# Shaping an antibody against a Mor domain protein

Our target is a Mor transcription activator domain-containing protein from Desulfovibrio vulgaris, or possibly just one domain of it.

Here is its sequence: MMAYRNAAAVLPQHLLEEIQKHVDGAFLYIPRRQEQRRRWGENSPAREEMMRRDAAIVADYLEGERVRSLSERYHLSDKAIYRIIANRK

The site is mostly helical, running from Y61 to S69 and from D78 to R88, with a short loop at G64, E65 and R66. It mixes many charged side chains with the nonpolar surfaces of Y61, L62 and Y82.

Our binder is an antibody Fv, and it begins as: VH: DVQLVESGGGLVQPGGSRKLSCAASGFTFSSYVMHWVRQAPEMGLEWVAYITIKGKRAYYGDTVKGRFTISRDNPKNTLFLQMTSLRSEDTAMYYCARDPPVIPSSDDYEIYWGQGTSVTVSS VL: NIMLTQSPSSLAVSAGERVTMSCKSTQSLDTYDDDYIRLAWYQQKPGQSPKLLIYWASNRASGVPDRFTGSGSGTDFTLTINSVQPEDLAVYYCHQDFDTTTFGGGTKLEIK

Numbering runs sequentially along each chain, with no antibody scheme. Antibody residues are labelled heavy or light, and unlabelled ones belong to the target. Every structure and every effect on binding here is computed, not measured.

At the outset, heavy CDR-H2 lies along E63 to R66, CDR-H3 reaches Y61 and L62, and the light loops cover R68 and the helix bearing Y82. Each step is made on, and compared with, the best design so far, which we call the baseline.

## 1. Light Y32V + D97K

With light Y32V + D97K, predicted affinity is about the same. Light Y32 rests against K79, Y82 and R83, whereas the smaller valine reaches only Y82. Light D97 makes a backbone hydrogen bond to R66, and lysine instead puts a positive charge near that arginine. Both look like losses, so the contacts don't explain the tie. The baseline stays.

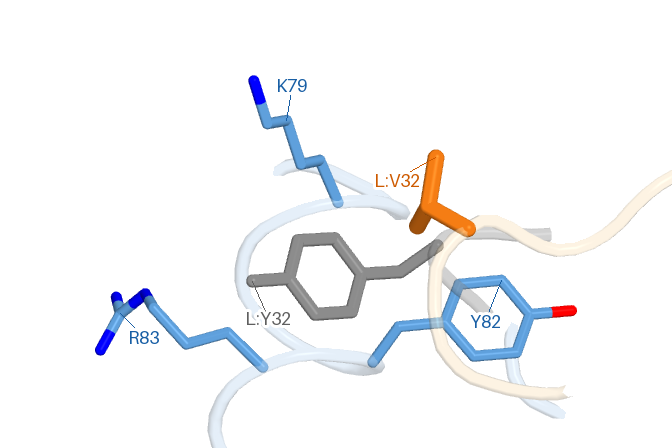
Light Y32V beside K79, Y82 and R83, with the old side chain in gray, the new one in orange and target residues in blue. Only one of the repeated predictions is pictured each time, with dashes for its possible hydrogen bonds; the description keeps to bonds found in a majority of the models.

## 2. Heavy G55Y

Next comes heavy G55Y, and predicted affinity falls. Heavy G55 only grazes E63, and with tyrosine there the complex cannot be placed reliably. Glycine allows backbone angles that other residues resist, so CDR-H2 may need that freedom, or may lack room for a ring. We keep the glycine.

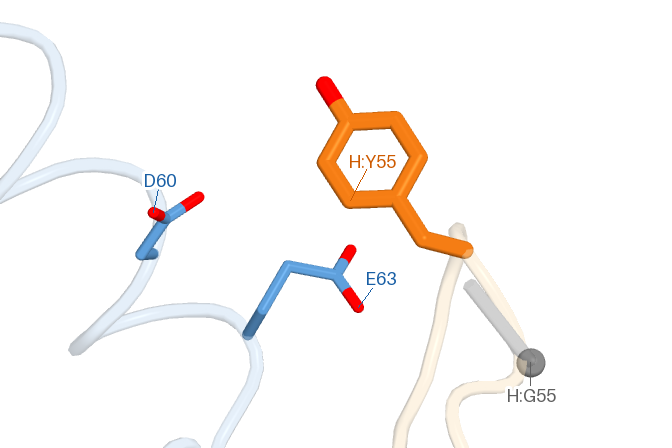
Heavy G55Y near D60 and E63.

## 3. Heavy R57E + light T31Q + T101D

Heavy R57E + light T31Q + T101D leaves predicted affinity essentially level. Heavy R57 forms a salt bridge with E65 but sits near the positive R73, and glutamate simply reverses that arrangement. Light D101 gains a salt bridge to R66 while heavy D99 loses its own, and light Q31 gives up the threonine's contact with Y82. Gains and losses seem to cancel, and we adopt none of these changes.

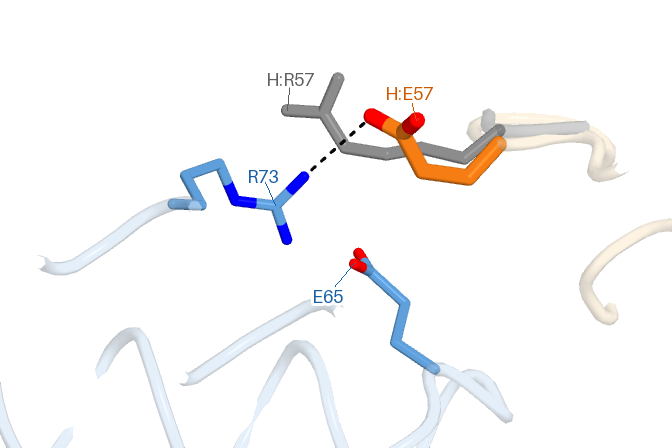
Heavy R57E with E65 and R73.

## 4. Heavy T52Y + light Q27W

For heavy T52Y + light Q27W, predicted affinity is far lower. In the baseline, heavy T52 hydrogen-bonds to E63 and light Q27 to R68. With large rings in both places, no dependable binding arrangement emerges. Crowding is a plausible cause, though we can't say which change is responsible. Both are dropped.

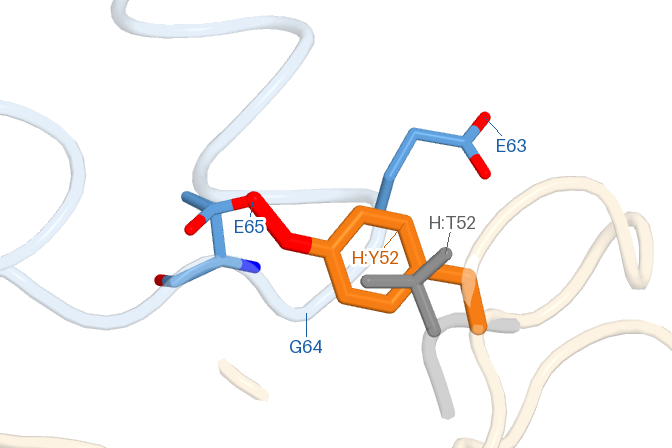
Heavy T52Y next to E63, G64 and E65.

## 5. Light F98Y

On its own, light F98Y is predicted to boost binding. The ring still lies against D78 and Y82, and the residue now adds a backbone hydrogen bond with Y82. Tyrosine probably suits this partly polar patch because it keeps the aromatic surface while offering a hydroxyl. The heavy chain adjusts too: heavy Y50 and T52 settle onto G64, while heavy D99 loses its salt bridge to R66. This becomes the baseline.

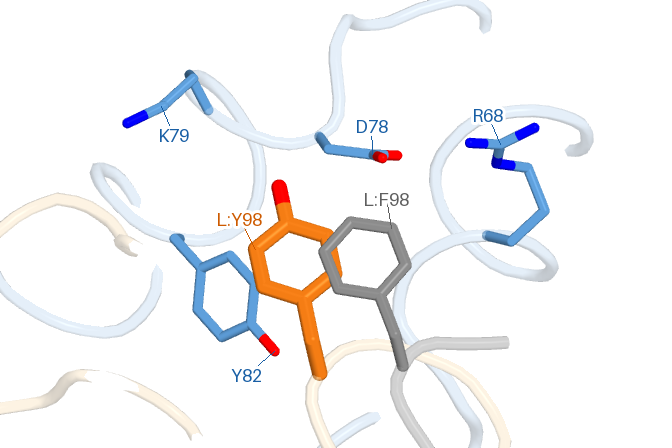
Light F98Y among R68, D78, K79 and Y82.

## 6. Light Y32N + R38L + T100L

When we combine light Y32N + R38L + T100L, predicted affinity decreases. Asparagine at light 32 keeps Y82 but lets go of R83. Light R38 brushes Y61 and Y82, whereas leucine makes no lasting contact, and light L100 merely skims R66 and S69. Heavy Y50 and T52 also slip off G64, so the cost may come from a shift across the interface. The baseline holds.

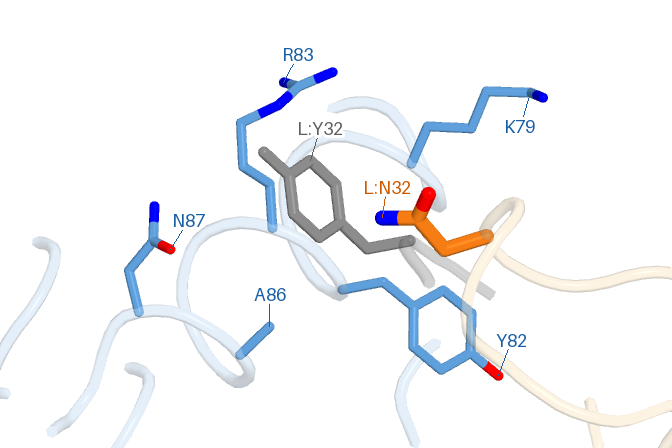
Light Y32N facing K79, Y82, R83, A86 and N87.

## 7. Heavy Y50R + V102F

With heavy Y50R + V102F, predicted affinity falls sharply, and the modelled placement becomes uncertain. Heavy Y50 lies against G64 and R66 and hydrogen-bonds to both, so arginine would bring a like charge up to R66. Heavy V102 fits against Y61 and L62, where phenylalanine may be too large. Either could do the damage, and we keep neither.

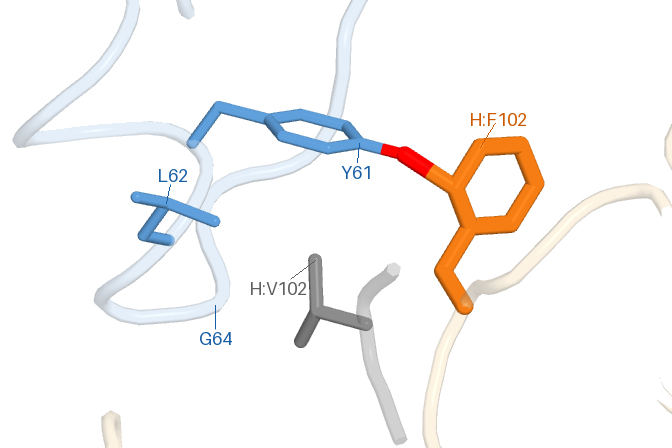
Heavy V102F alongside Y61, L62 and G64.

## 8. Heavy V33G + I53L

Now take heavy V33G + I53L: predicted affinity rises. Heavy V33 is only marginally in contact with E63 and G64, and glycine withdraws altogether. Leucine at heavy 53 still leans on E63 and keeps the backbone-to-backbone hydrogen bond, though another backbone bond there goes. Meanwhile, heavy D99 regains its salt bridge to R66. The pair may let the heavy loops seat more comfortably, but we can't divide the credit. Both join the baseline.

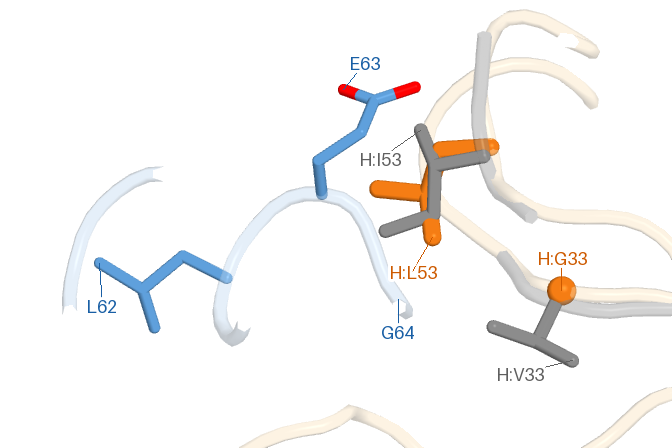
Heavy I53L + V33G near L62, E63 and G64, with the old binder laid onto the new pose.

## 9. Heavy Y50A

The single change heavy Y50A is predicted to diminish binding greatly. Tyrosine covers G64 and R66 and hydrogen-bonds to the G64 backbone, and alanine does none of this. Heavy H35 picks up a hydrogen bond to R66, evidently too little to compensate. Because glycine leaves the target backbone exposed, a long, flat side chain with a polar tip seems well matched here. The tyrosine stays.

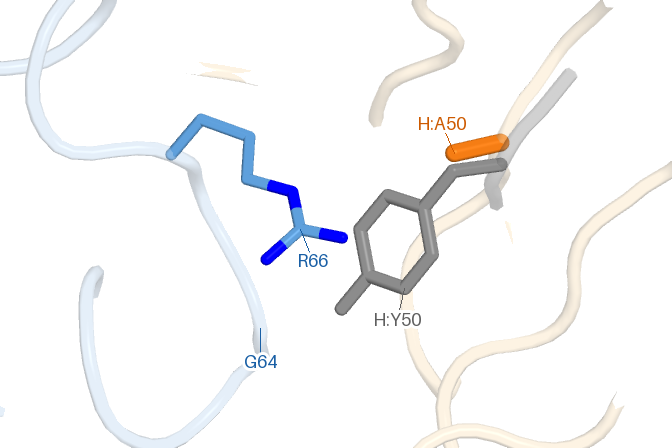
Heavy Y50A opposite G64 and R66.

## 10. Light Y32R + R38N

Predicted affinity is much lower for light Y32R + R38N, and we get no trustworthy structure of the complex. In this baseline, light Y32 rests on Y82 and R83, and light R38 hydrogen-bonds to Y61. Arginine at light 32 could be repelled by K79 and R83, while asparagine at light 38 is probably too short to reach Y61. We discard both.

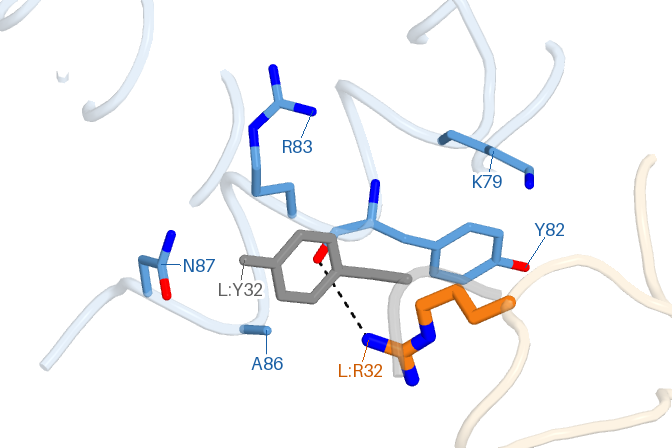
Light Y32R with K79, Y82, R83, A86 and N87.

## 11. Heavy I103E

After heavy I103E, predicted affinity hardly moves. Isoleucine makes a nonpolar contact with L62, and glutamate exchanges it for a salt bridge with R88. Charged groups must shed water to pair up, which may be why the bridge offers no net gain. We stay with isoleucine.

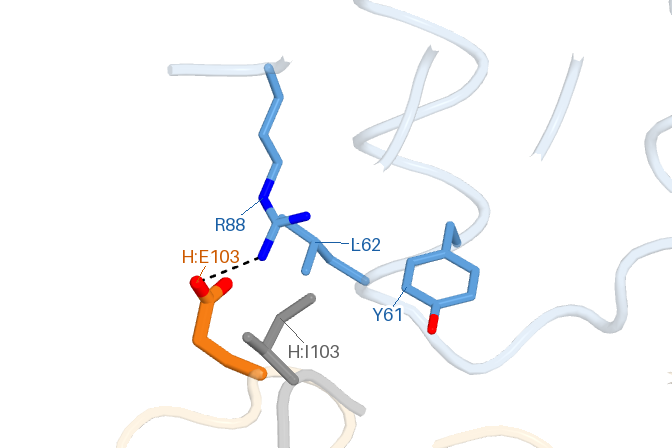
Heavy I103E near Y61, L62 and R88.

## 12. Heavy K54Q + light Y32N + R38L

With heavy K54Q + light Y32N + R38L, predicted affinity decreases steeply. The changes replace heavy K54 against E63, light Y32 against Y82 and R83, and light R38 at Y61. The resulting model is too uncertain to show new contacts. Notice that light R38 is also replaced in steps 6 and 10, which makes its loss a suspect, although light 32 changes each time too. Nothing carries forward.

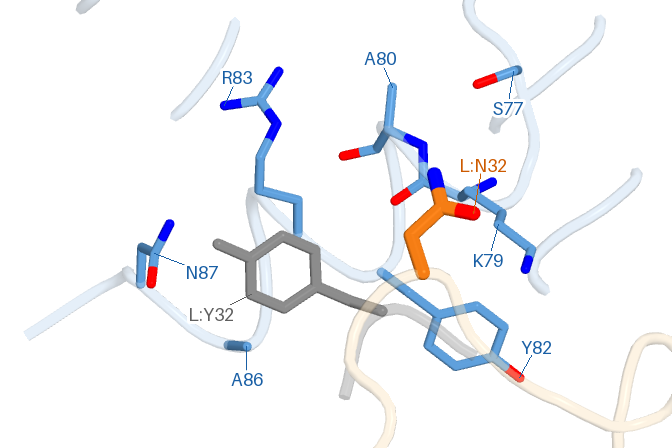
Light Y32N laid onto the earlier design's pose, near K79, Y82, R83 and neighbouring residues.

## 13. Heavy R57S + light Y32W + T101W

For heavy R57S + light Y32W + T101W, predicted affinity is higher. Serine trades the salt bridge with E65 for a hydrogen bond and removes the positive charge near R73, while heavy Y59 also bonds to E65. Tryptophan at light 32 keeps the contacts with Y82 and R83, and light 101 has no stable contact before or after. Relief of repulsion is a reasonable guess, but no change is isolated. All three enter the baseline.

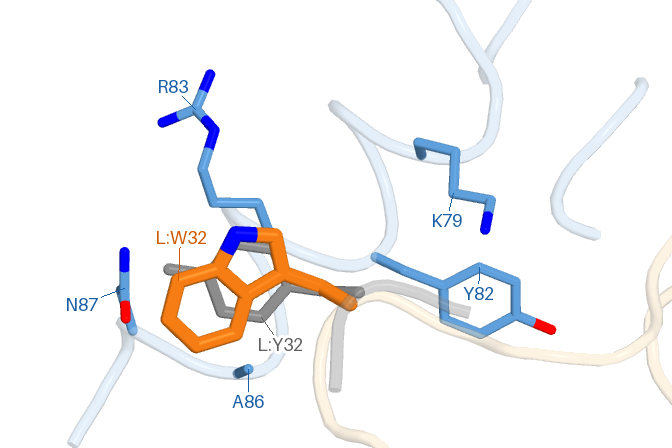
Light Y32W against the helix carrying K79, Y82, R83, A86 and N87.

## 14. Heavy K54F + S57A

Heavy K54F + S57A is predicted to diminish binding. Lysine at heavy 54 lies against the acidic E63, and phenylalanine loses that contact. Alanine at heavy 57 touches E65 but has no hydroxyl to bond with it, and the bond from heavy Y59 to E65 also disappears. These glutamates appear to prefer polar partners. We leave the baseline alone.

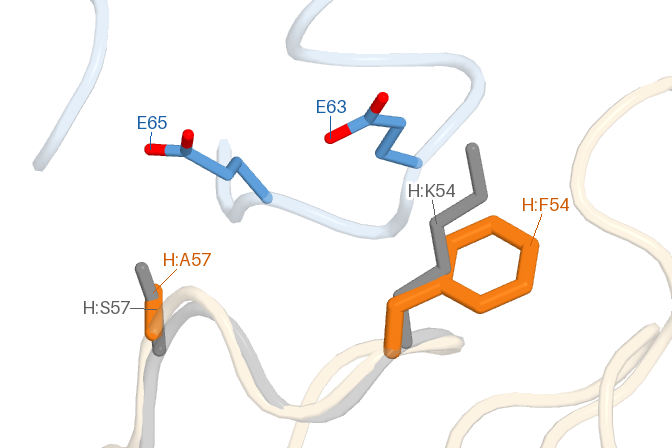
Heavy K54F + S57A with E63 and E65.

## 15. Light D99S

Light D99S makes little difference to predicted affinity. Aspartate lies against R68 and hydrogen-bonds to the backbone of V67 and R68. Serine retains only the R68 backbone bond, and light Y98 loses a hydrogen bond to D78. A small polar residue seems sufficient here, even without a charge. With no gain, we keep aspartate.

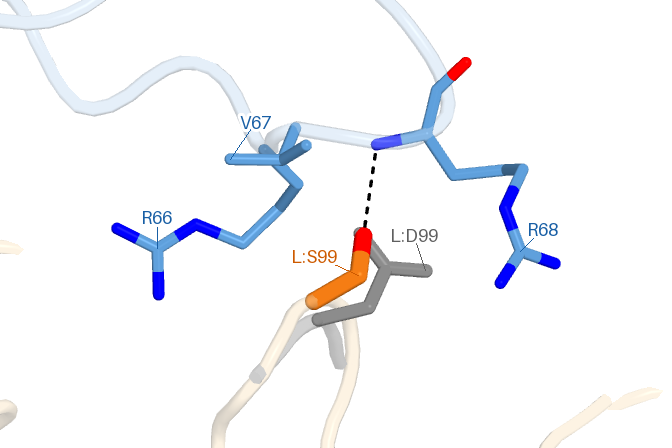
Light D99S beside R66, V67 and R68.

## 16. Light W32D

With light W32D alone, predicted affinity remains roughly where it is. Tryptophan covers Y82 and R83, while aspartate scarcely reaches them. A negative charge near K79 and R83 might offset the lost surface, though no salt bridge appears. As step 1 also suggests, a ring is not essential here. The baseline retains tryptophan.

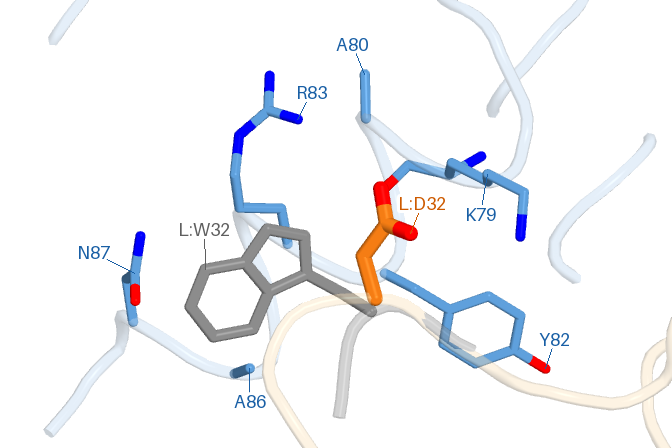
Light W32D near K79, Y82, R83 and neighbouring residues.

## 17. Heavy S57I + Y59L

For heavy S57I + Y59L, predicted affinity falls a long way. Both original hydroxyls hydrogen-bond to E65, and heavy Y59 also bonds to the R66 backbone and rests against R66 and S69. The replacements only touch E65 and R66. New backbone bonds from heavy V102 to Y61 and light D99 to R66 don't make up for it. Leaving E65 beside nonpolar groups is probably costly, and we drop the pair.

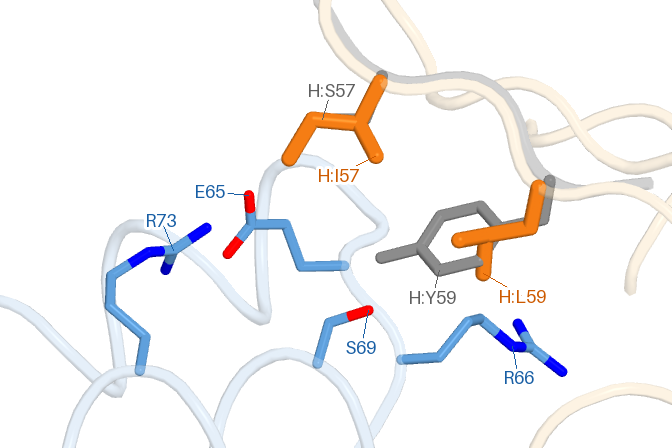
Heavy Y59L + S57I around E65, R66, S69 and R73.

## What the target wants

The best design is the baseline from step 13, carrying heavy V33G + I53L + R57S and light Y32W + F98Y + T101W. Its modelled interface is confident, and its predicted affinity is far higher than at the start.

Its sequence is: VH: DVQLVESGGGLVQPGGSRKLSCAASGFTFSSYGMHWVRQAPEMGLEWVAYITLKGKSAYYGDTVKGRFTISRDNPKNTLFLQMTSLRSEDTAMYYCARDPPVIPSSDDYEIYWGQGTSVTVSS VL: NIMLTQSPSSLAVSAGERVTMSCKSTQSLDTWDDDYIRLAWYQQKPGQSPKLLIYWASNRASGVPDRFTGSGSGTDFTLTINSVQPEDLAVYYCHQDYDTWTFGGGTKLEIK

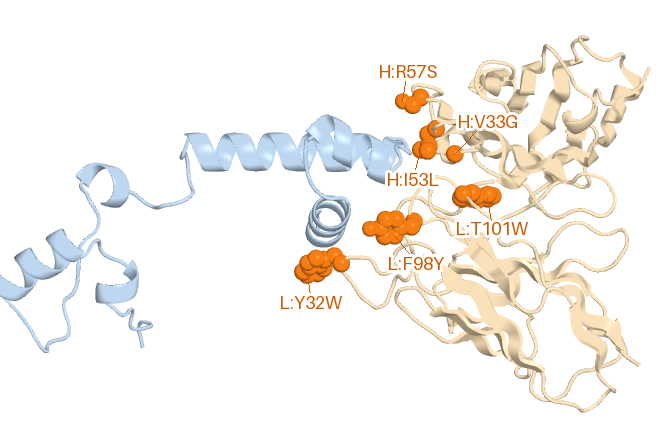
The final complex, with the target in pale blue, the binder in pale orange and side chains that differ from the start as orange spheres.

The predictions favor a close, partly polar fit along E63 to R66. The clearest requirement is tyrosine at heavy 50, covering G64 and R66. Around it, they favor compact residues at heavy 52 and 55, leucine at heavy 53 paired with glycine at heavy 33, lysine at heavy 54, and hydroxyls at heavy 57 and 59 facing E65. Most of these preferences come from combined changes, so hold them loosely.

Across the rest of the site, they favor tyrosine at light 98 against D78 and Y82, a modest nonpolar residue at heavy 102, and probably arginine at light 38 reaching Y61. There is more latitude at light 32, light 99 and heavy 103, where tryptophan or aspartate, aspartate or serine, and isoleucine or glutamate, respectively, fare alike.

Finally, the predictions argue against adding bulky rings to the tight stretch of CDR-H2, stripping polar partners from E65, or counting on a new salt bridge by itself to improve the design.